# Side-chain substitutions in a minibinder against UPF0102 protein GX545_01310

The target was UPF0102 protein GX545_01310 from Fibrobacterota, possibly a single domain of it. The binding site combined a helical surface near its N-terminus with neighbouring loops, and the design was a helical minibinder of 78 residues.

Target sequence: MKDHSNNTKKGRIAETYAAAYLRRQNYTLLSRNYSFAGGELDIIAETPEGETVFTEVKSVWNTKKGSASYRVSRRKQIKIWKTACHFLHFHGGENKRCRFDVIALDLNNINFKLTHFKNAFDGPQTFHECQYAF

Starting binder: MSKEERLEKIAVWAEYQIADLEEEDSKDAKKYIRKFKKLVKKVRKKLRNFDESVSLKLVEDYAKEALKLKKEAEKALN

In silico complex, binder last:
């Protein structure tokens, strides 16, 4: 089985475009490729209202069965939760609300679309909830 | 969609084609990587110096060049 999402260069291209998109939406970028304990968050941003947004970026390429999946596996969600909780603890986010987004890039044609799935999967919404996420 | 946004999408899409071609280990892939890189360089230069004097026709010509390169690369690799 071929996994096109493992190309680091392709992923970086998609992440850079997603970061530019978030800036145009008036988000403040806090971190990129933040890692902890084997998990990684592609982009950590803050809305103008002060909400912390943990963002996974997925690129789509040609498939015969329609668009590639933009879902985040449960196993990866747990790793993202741990990494997000670490960020909130060590970077001053303990009293902020947070959410988990996916940005999907459909790169099948030159006029590709970006879809921003807000609250794409569940997780702790504050650092206090991190105690109960595991 | 603005002319600047269209140029950005052309550059990103072309860079993605380069990365995809780099997964191929062939002479034809290397040829088209070079051609796409030339296109990206031109488009990114226009983005760095972008203002509204950039014509819509120029943007459309870059898009056509990108699509032509994709079509040629697909033919050469198949």
């Amino acid at each position: 089985m071929k996994d096109h999402s493992n190309n680091t260069k392709k992923g970086r291209i998609a992440e850079t475009y997603a970061a530019a998109y978030l800036r145009r939406q008036n988000y403040t970028l806090l971190s990129r490729n933040y890692s902890f304990a084997g998990g990684e968050l592609d982009i950590i941003a803050e809305t103008p209202e002060g909400e912390t947004v943990f963002t996974e970026v997925k690129s789509v390429w040609n498939t015969k069965k329609g668009s590639a999946s933009y879902r985040v596996s449960r196993r990866k969600q747990i790793k993202i939760w741990k990494t997000a909780c670490h960020f909130l603890h060590f970077h001053g986010g303990e009293n902020k609300r947070c959410r988990f987004d996916v940005i999907a890039l459909d790169l099948n044609n030159i006029n590709f679309k970006l879809t921003h799935f807000k609250n794409a999967f569940d997780g702790p919404q504050t650092f206090h909830e991190c105690q109960y996420a595991f | 969609m603005s002319k600047e946004e269209r140029l950005e999408k052309i550059a990103v899409w072309a860079e993605y084609q380069i990365a995809d071609l780099e997964e191929e280990d062939s002479k034809d892939a290397k040829k088209y990587i070079r051609k796409f890189k030339k296109l990206v360089k031109k488009v990114r230069k226009k983005l760095r110096n972008f203002d509204e004097s950039v014509s819509l026709k120029l943007v459309e010509d870059y898009a056509k060049e990108a699509l032509k390169l994709k079509k040629e690369a697909e033919k050469a690799l198949n």

All structures and binding changes here were computed predictions, not laboratory observations. Each step made several substitutions in the template, meaning the best binder so far, and was judged against it. Residues belong to the binder unless labelled as the target's.

1. K9→T/E15→D/Y16→K yielded a binder predicted to grip the target less firmly than the starting template. T9 lost lysine's contact with target Y17 and its hydrogen bond to the backbone of target F112. D15 leaned on target I13, while K16 exchanged contact with target K10 for a backbone hydrogen bond to target W61. These gains apparently fell short, and the template stayed.

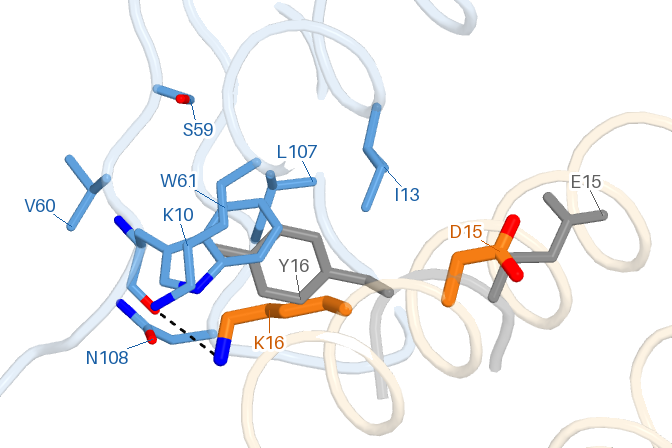
Y16→K and E15→D near target K10, I13, W61 and L107, with old side chains gray, new ones orange and target residues blue. In every panel, a dashed line is a polar contact in that particular model; only those that persist from model to model count as bonds in the text.

2. Under V12→L/D20→S/E22→L, predicted affinity fell sharply. V12, on the first helix, had nestled against target Y17 and F112, but the larger leucine kept only Y17. Removing the two acids also broke salt bridges from D20 to target K10 and from E22 to target K9. Poorer fit and lost charge pairing may both have contributed, and the set was discarded.

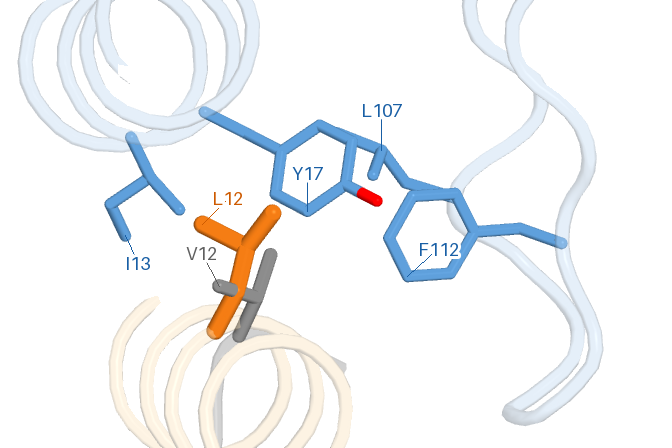
V12→L beside target I13, Y17, L107 and F112.

3. When K9→R/E22→A/A63→G was applied, modelled binding weakened. Arginine still lay against target Y17 and F112 but lacked the backbone hydrogen bond, and alanine could not reach target K9. Position 63, on the third helix, only grazed target I110 before and after. The missing polar links offered a plausible explanation, and the template was retained.

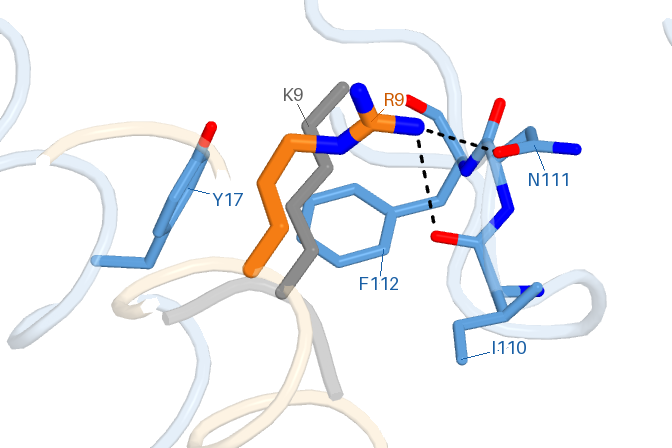
K9→R beside target Y17, I110, N111 and F112.

4. Grafting A14→S/Y16→F/D20→S onto the template improved its predicted grip. Tyrosine had touched target K10 and L107; phenylalanine kept both and added target I13, S59 and W61, perhaps because a ring without a hydroxyl settled better among these largely nonpolar neighbours. S20 replaced the salt bridge to target K10 with a hydrogen bond, and position 14 remained off the interface. No substitution could be credited alone, but all three entered the new template.

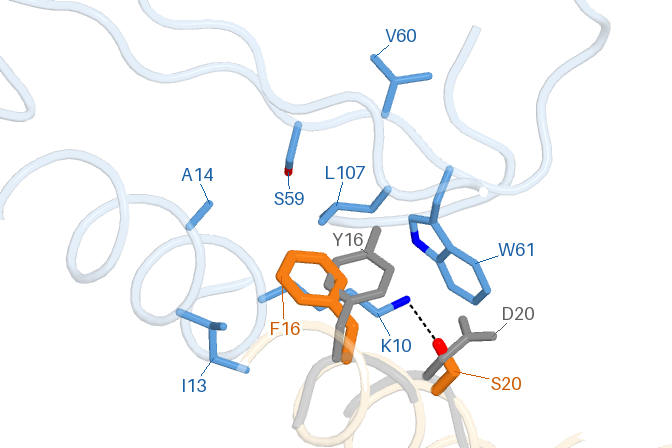
Y16→F and D20→S among target K10, I13, S59, W61 and L107.

5. Introducing E15→M/S20→G/L67→Y impaired predicted binding. M15 rested on target I13 as glutamate had, and Y67 kept leucine's contact with target I110 while adding a hydrogen bond to its backbone. Glycine, however, gave up the hydrogen bond to target K10 and tends to destabilize helices, which may have outweighed that gain. None was kept.

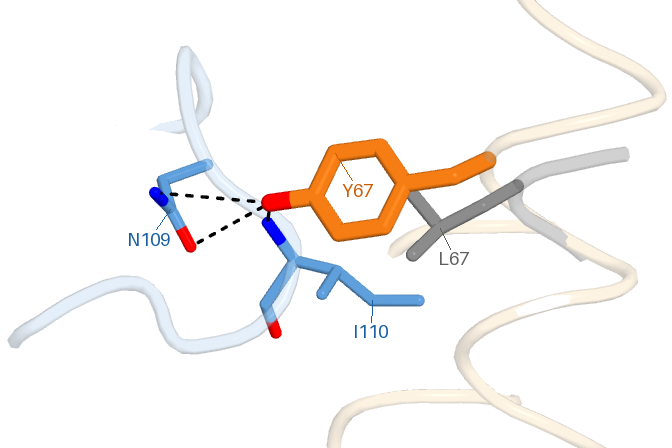
L67→Y next to target N109 and I110.

6. Checked in silico, E4→F/E74→K/K75→E looked like an upgrade. Neither position 4 in the first helix nor 74 and 75 in the third held a lasting contact with the target, before or after, and F16 even lost touch with target I13. The contacts therefore did not explain the gain, though an effect on the binder's own fold or charge was conceivable. This variant became the template.

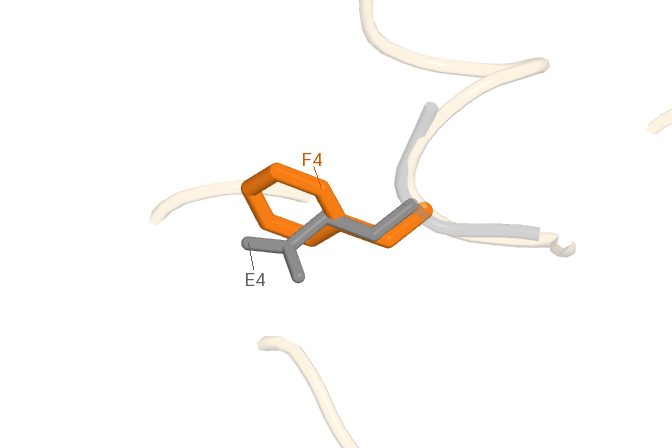
E4→F, with no target residue near enough to be drawn.

7. I10→Q/F16→E/A19→I gave a binder expected to hold the target less firmly. Q10 still met target I110. E16 formed a hydrogen bond to the backbone of target A14 but left target K10 and put a charge beside target W61 and L107, probably a poor trade for an aromatic ring. The bulkier I19 lost alanine's fit against target K9 and K10. The template stood.

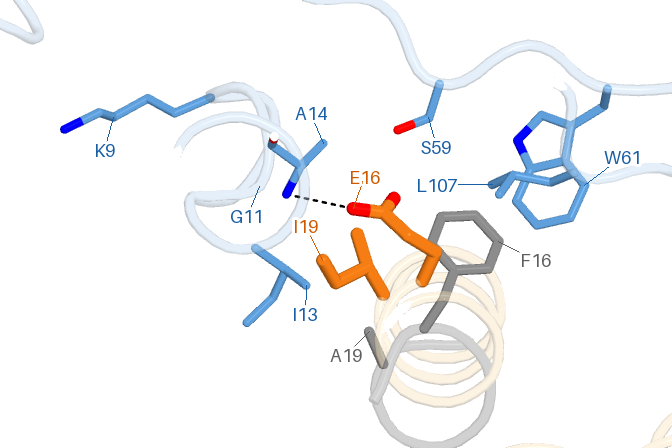
F16→E and A19→I near target K9, I13, A14, W61 and L107.

8. With E22→M/E23→M/A63→L, computed affinity dropped steeply. The glutamates had paired with target K9 and K10 respectively, and neutral methionines could replace neither salt bridge. L63 reached target I110, but I10 lost its own contact there. Stripping the acids from opposite the target's lysines seemed the likeliest cost, and the set was dropped.

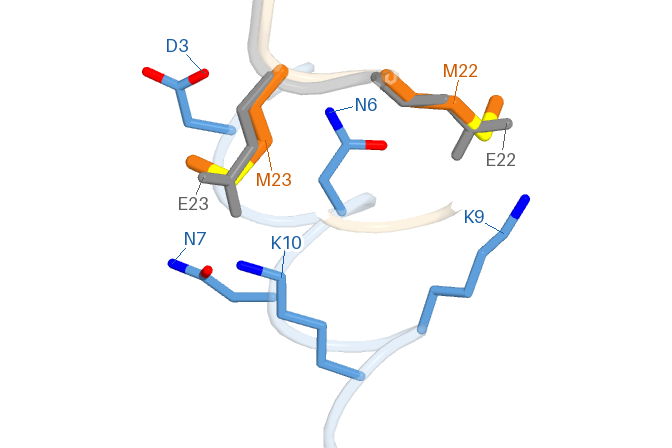
E23→M and E22→M facing target N6, N7, K9 and K10.

9. Once I10→M/A63→S/A66→E was applied, the predicted association weakened. I10 had pressed against target I110, whereas methionine made no lasting contact, and S63 lost alanine's faint touch. E66 did reach target I110, but a charged side chain was presumably an inferior partner for that hydrocarbon surface. The template was unchanged.

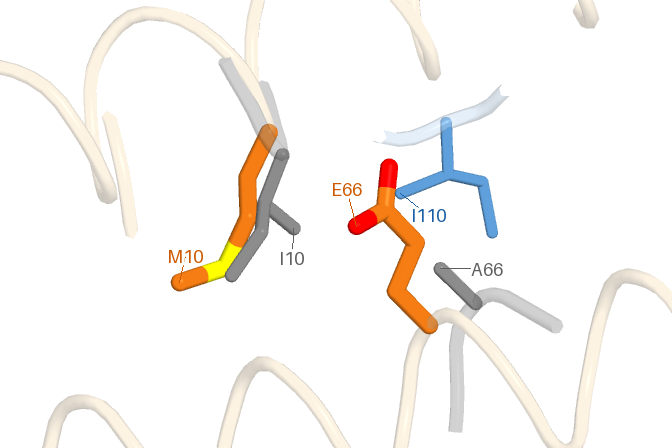
A66→E and I10→M around target I110.

10. Adding E8→W/K9→Q/E23→D loosened the modelled grip. Tryptophan spread across target Y17, A20 and R24 but forfeited E8's salt bridge to R24. Q9 preserved the backbone hydrogen bond to target F112, while the shorter D23 bonded to target N6 instead of pairing with target K10. I10 also left target I110. Extra surface apparently did not repay these losses, so the template remained.

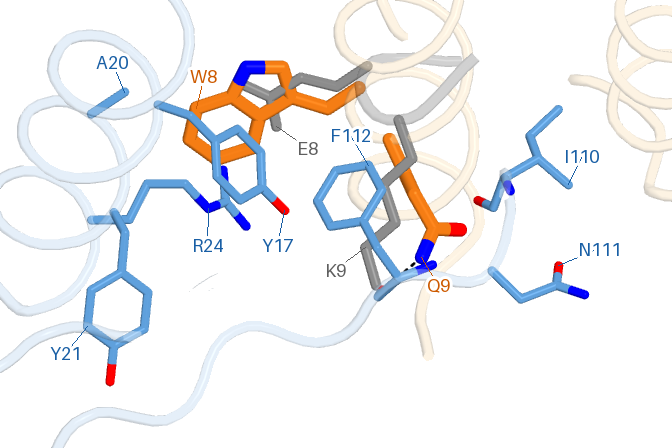
K9→Q and E8→W near target Y17, A20, R24, N111 and F112.

11. In this binder, K9→I/F16→Y/S20→N severely impaired predicted binding. Y16 kept phenylalanine's neighbours, and N20 still hydrogen-bonded to target K10. Isoleucine, however, could not reproduce lysine's bond to the backbone of target F112. W13 also lost its hydrogen bond to the backbone of target L107, and I10 slipped off target I110, suggesting a looser hold along that loop. The variant was set aside.

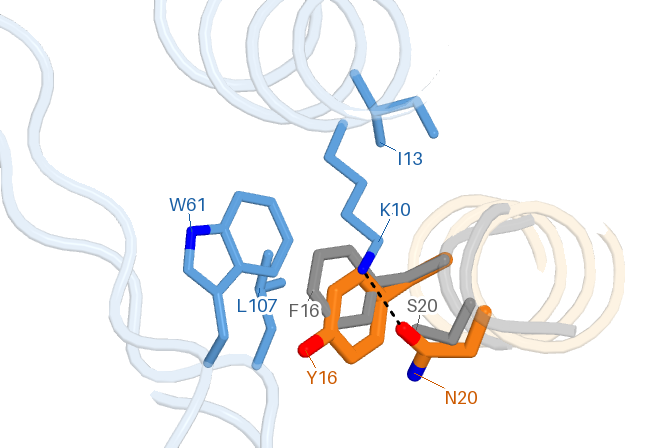
F16→Y and S20→N beside target K10, I13, W61 and L107.

12. Modelled together, W13→Q/F16→E/A63→I looked like a major downgrade. The variant could not be placed reliably on the target, so its contacts were unknown. In the template, W13 had lain against target N109, I110 and F112, and F16 against target K10, W61 and L107. Replacing both rings with polar groups plausibly removed the nonpolar centre of the interface. The template was kept.

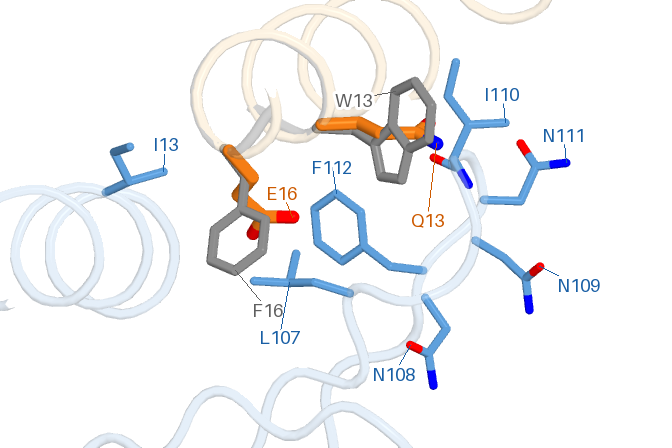
F16→E and W13→Q, overlaid on the template's pose, near target L107, N109, I110 and F112.

13. E8→V/K9→R/E23→D produced a binder predicted to grip far less firmly. R9 maintained lysine's interactions with target F112, although W13 lost contact with that ring. V8 still touched target Y17 but could not pair with target R24, and D23 again favored target N6 over K10. As in step 10, lost salt bridges at both ends of the interface may have mattered. Nothing was carried forward.

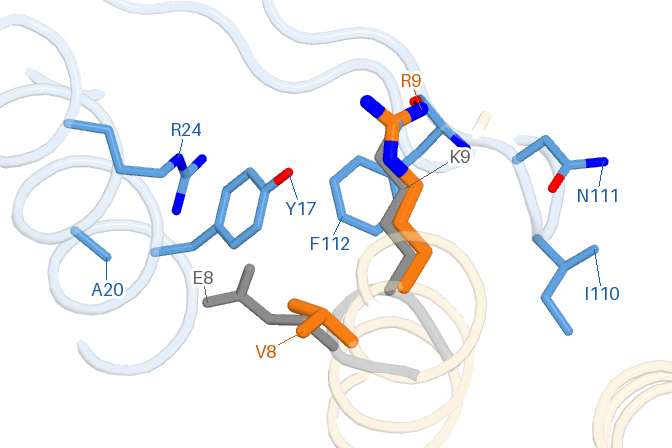
K9→R and E8→V near target Y17, R24, N111 and F112.

14. Under E8→I/S20→Q/E22→H, expected affinity plunged. No dependable arrangement of the complex emerged, so any explanation rested on the old contacts. The substitutions removed the acids paired with target R24 and K9 and put a longer side chain where serine had bonded to target K10. The template was left as it was.

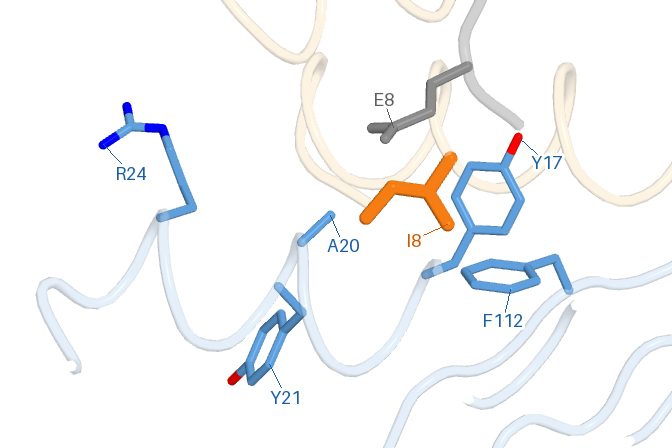
E8→I beside target Y17, A20, R24 and F112.

15. When V12→T/E15→G/E22→Q was applied, computed binding weakened. Threonine, shaped like valine, still met target Y17 and F112, though with a more polar surface. Glycine all but lost target I13, and glutamine, despite matching glutamate's length, could form no salt bridge with target K9. W13's bond to target L107 also disappeared. A new pairing of E5 with target R24 apparently failed to compensate, and the template stayed.

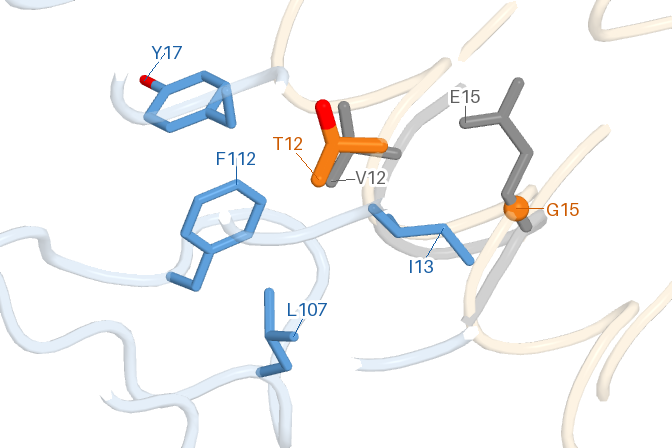
V12→T and E15→G near target I13, Y17, L107 and F112.

16. Placing M1→T/F16→Q/E23→R on the template loosened its predicted hold. The N-terminal methionine had merely brushed target N111, and threonine made no lasting contact. Q16 hydrogen-bonded to the backbone of target K10 but lost target W61. R23 turned the salt bridge with target K10 into a close approach of positive charges, which was probably repulsive. The set was rejected.

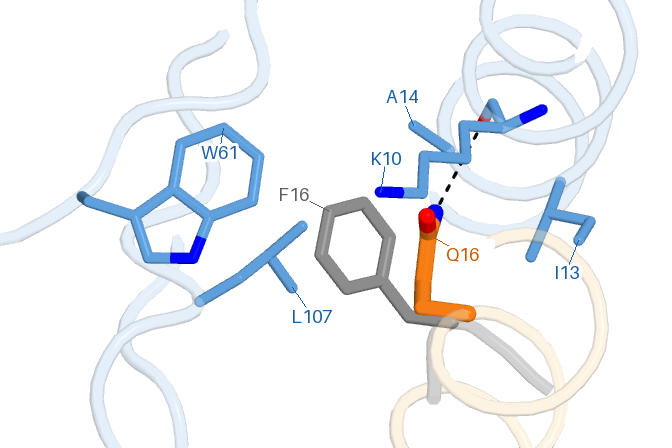
F16→Q among target K10, I13, A14, W61 and L107.

17. Introducing E8→V/K9→F/A19→I greatly impaired modelled binding. V8 lacked the salt bridge to target R24, and F9 lacked the hydrogen bond to target F112. The binder shifted: I19 made broader contact and F4 reached target A20 and R24, but I10 and W13 left target I110, and V12 left target F112. Gains at the edges seemed to come at the centre's expense, and the template was retained.

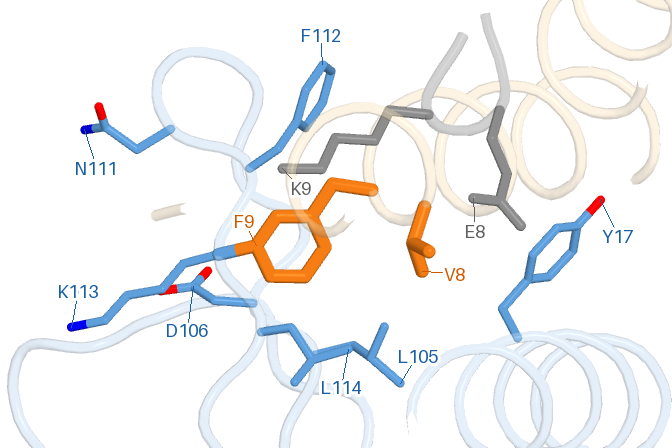
K9→F and E8→V near target Y17, N111, F112 and K113.

18. Evaluated in silico, E15→H/F16→L/E22→M looked like a large downgrade. H15 stayed against target I13, and L16 kept phenylalanine's neighbours while also touching I13. M22, however, lost the salt bridge to target K9, and W13 lost both its bond to target L107 and its contact with target F112. Those losses may have explained the result, and the template stood.

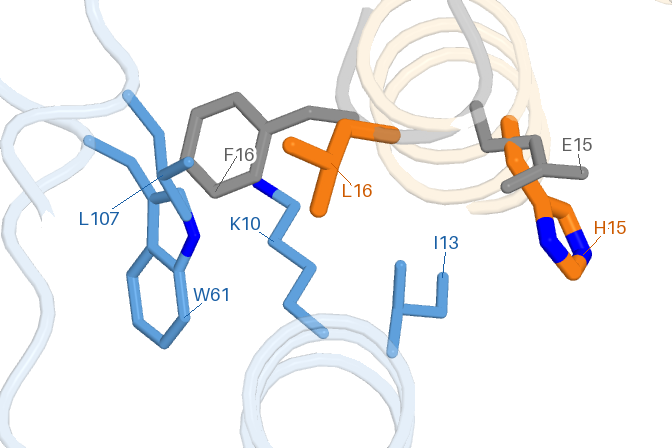
F16→L and E15→H beside target K10, I13, W61 and L107.

The best design overall came from step 6. It combined A14→S/Y16→F/D20→S with E4→F/E74→K/K75→E and was predicted to bind far better than the start, with a confidently modelled interface.

Final binder: MSKFERLEKIAVWSEFQIASLEEEDSKDAKKYIRKFKKLVKKVRKKLRNFDESVSLKLVEDYAKEALKLKKEAKEALN

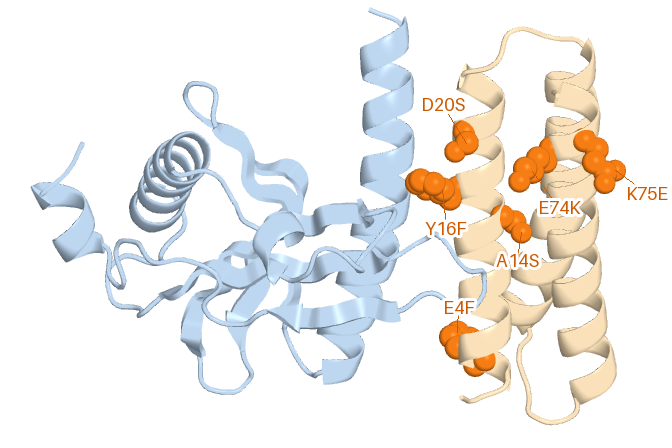
The final complex, with the target pale blue, the binder pale orange and side chains that differ from the start as orange spheres.

Against this target, the predictions favored a first helix with a nonpolar centre: W13 along the target loop from L107 to F112, phenylalanine at 16 against target K10, W61 and L107, and compact V12 against target Y17 and F112. I10 and third-helix L67 covered target I110, and E15 rested on target I13. Lysine at 9 bonded to the backbone of target F112; every set replacing it did worse, even when that bond survived. Small residues, A19 and S20, suited the surface by target K10, although S20 also appeared in a losing set.

Around that centre, the predictions favored glutamates at 8, 22 and 23, facing target R24, K9 and K10 respectively. They disfavored sets that neutralized, shortened or reversed these acids, put polar side chains in place of the rings at 13 and 16, enlarged 12 or 19, or introduced glycine into a helix. Because substitutions always came in groups, each of these preferences remained an inference.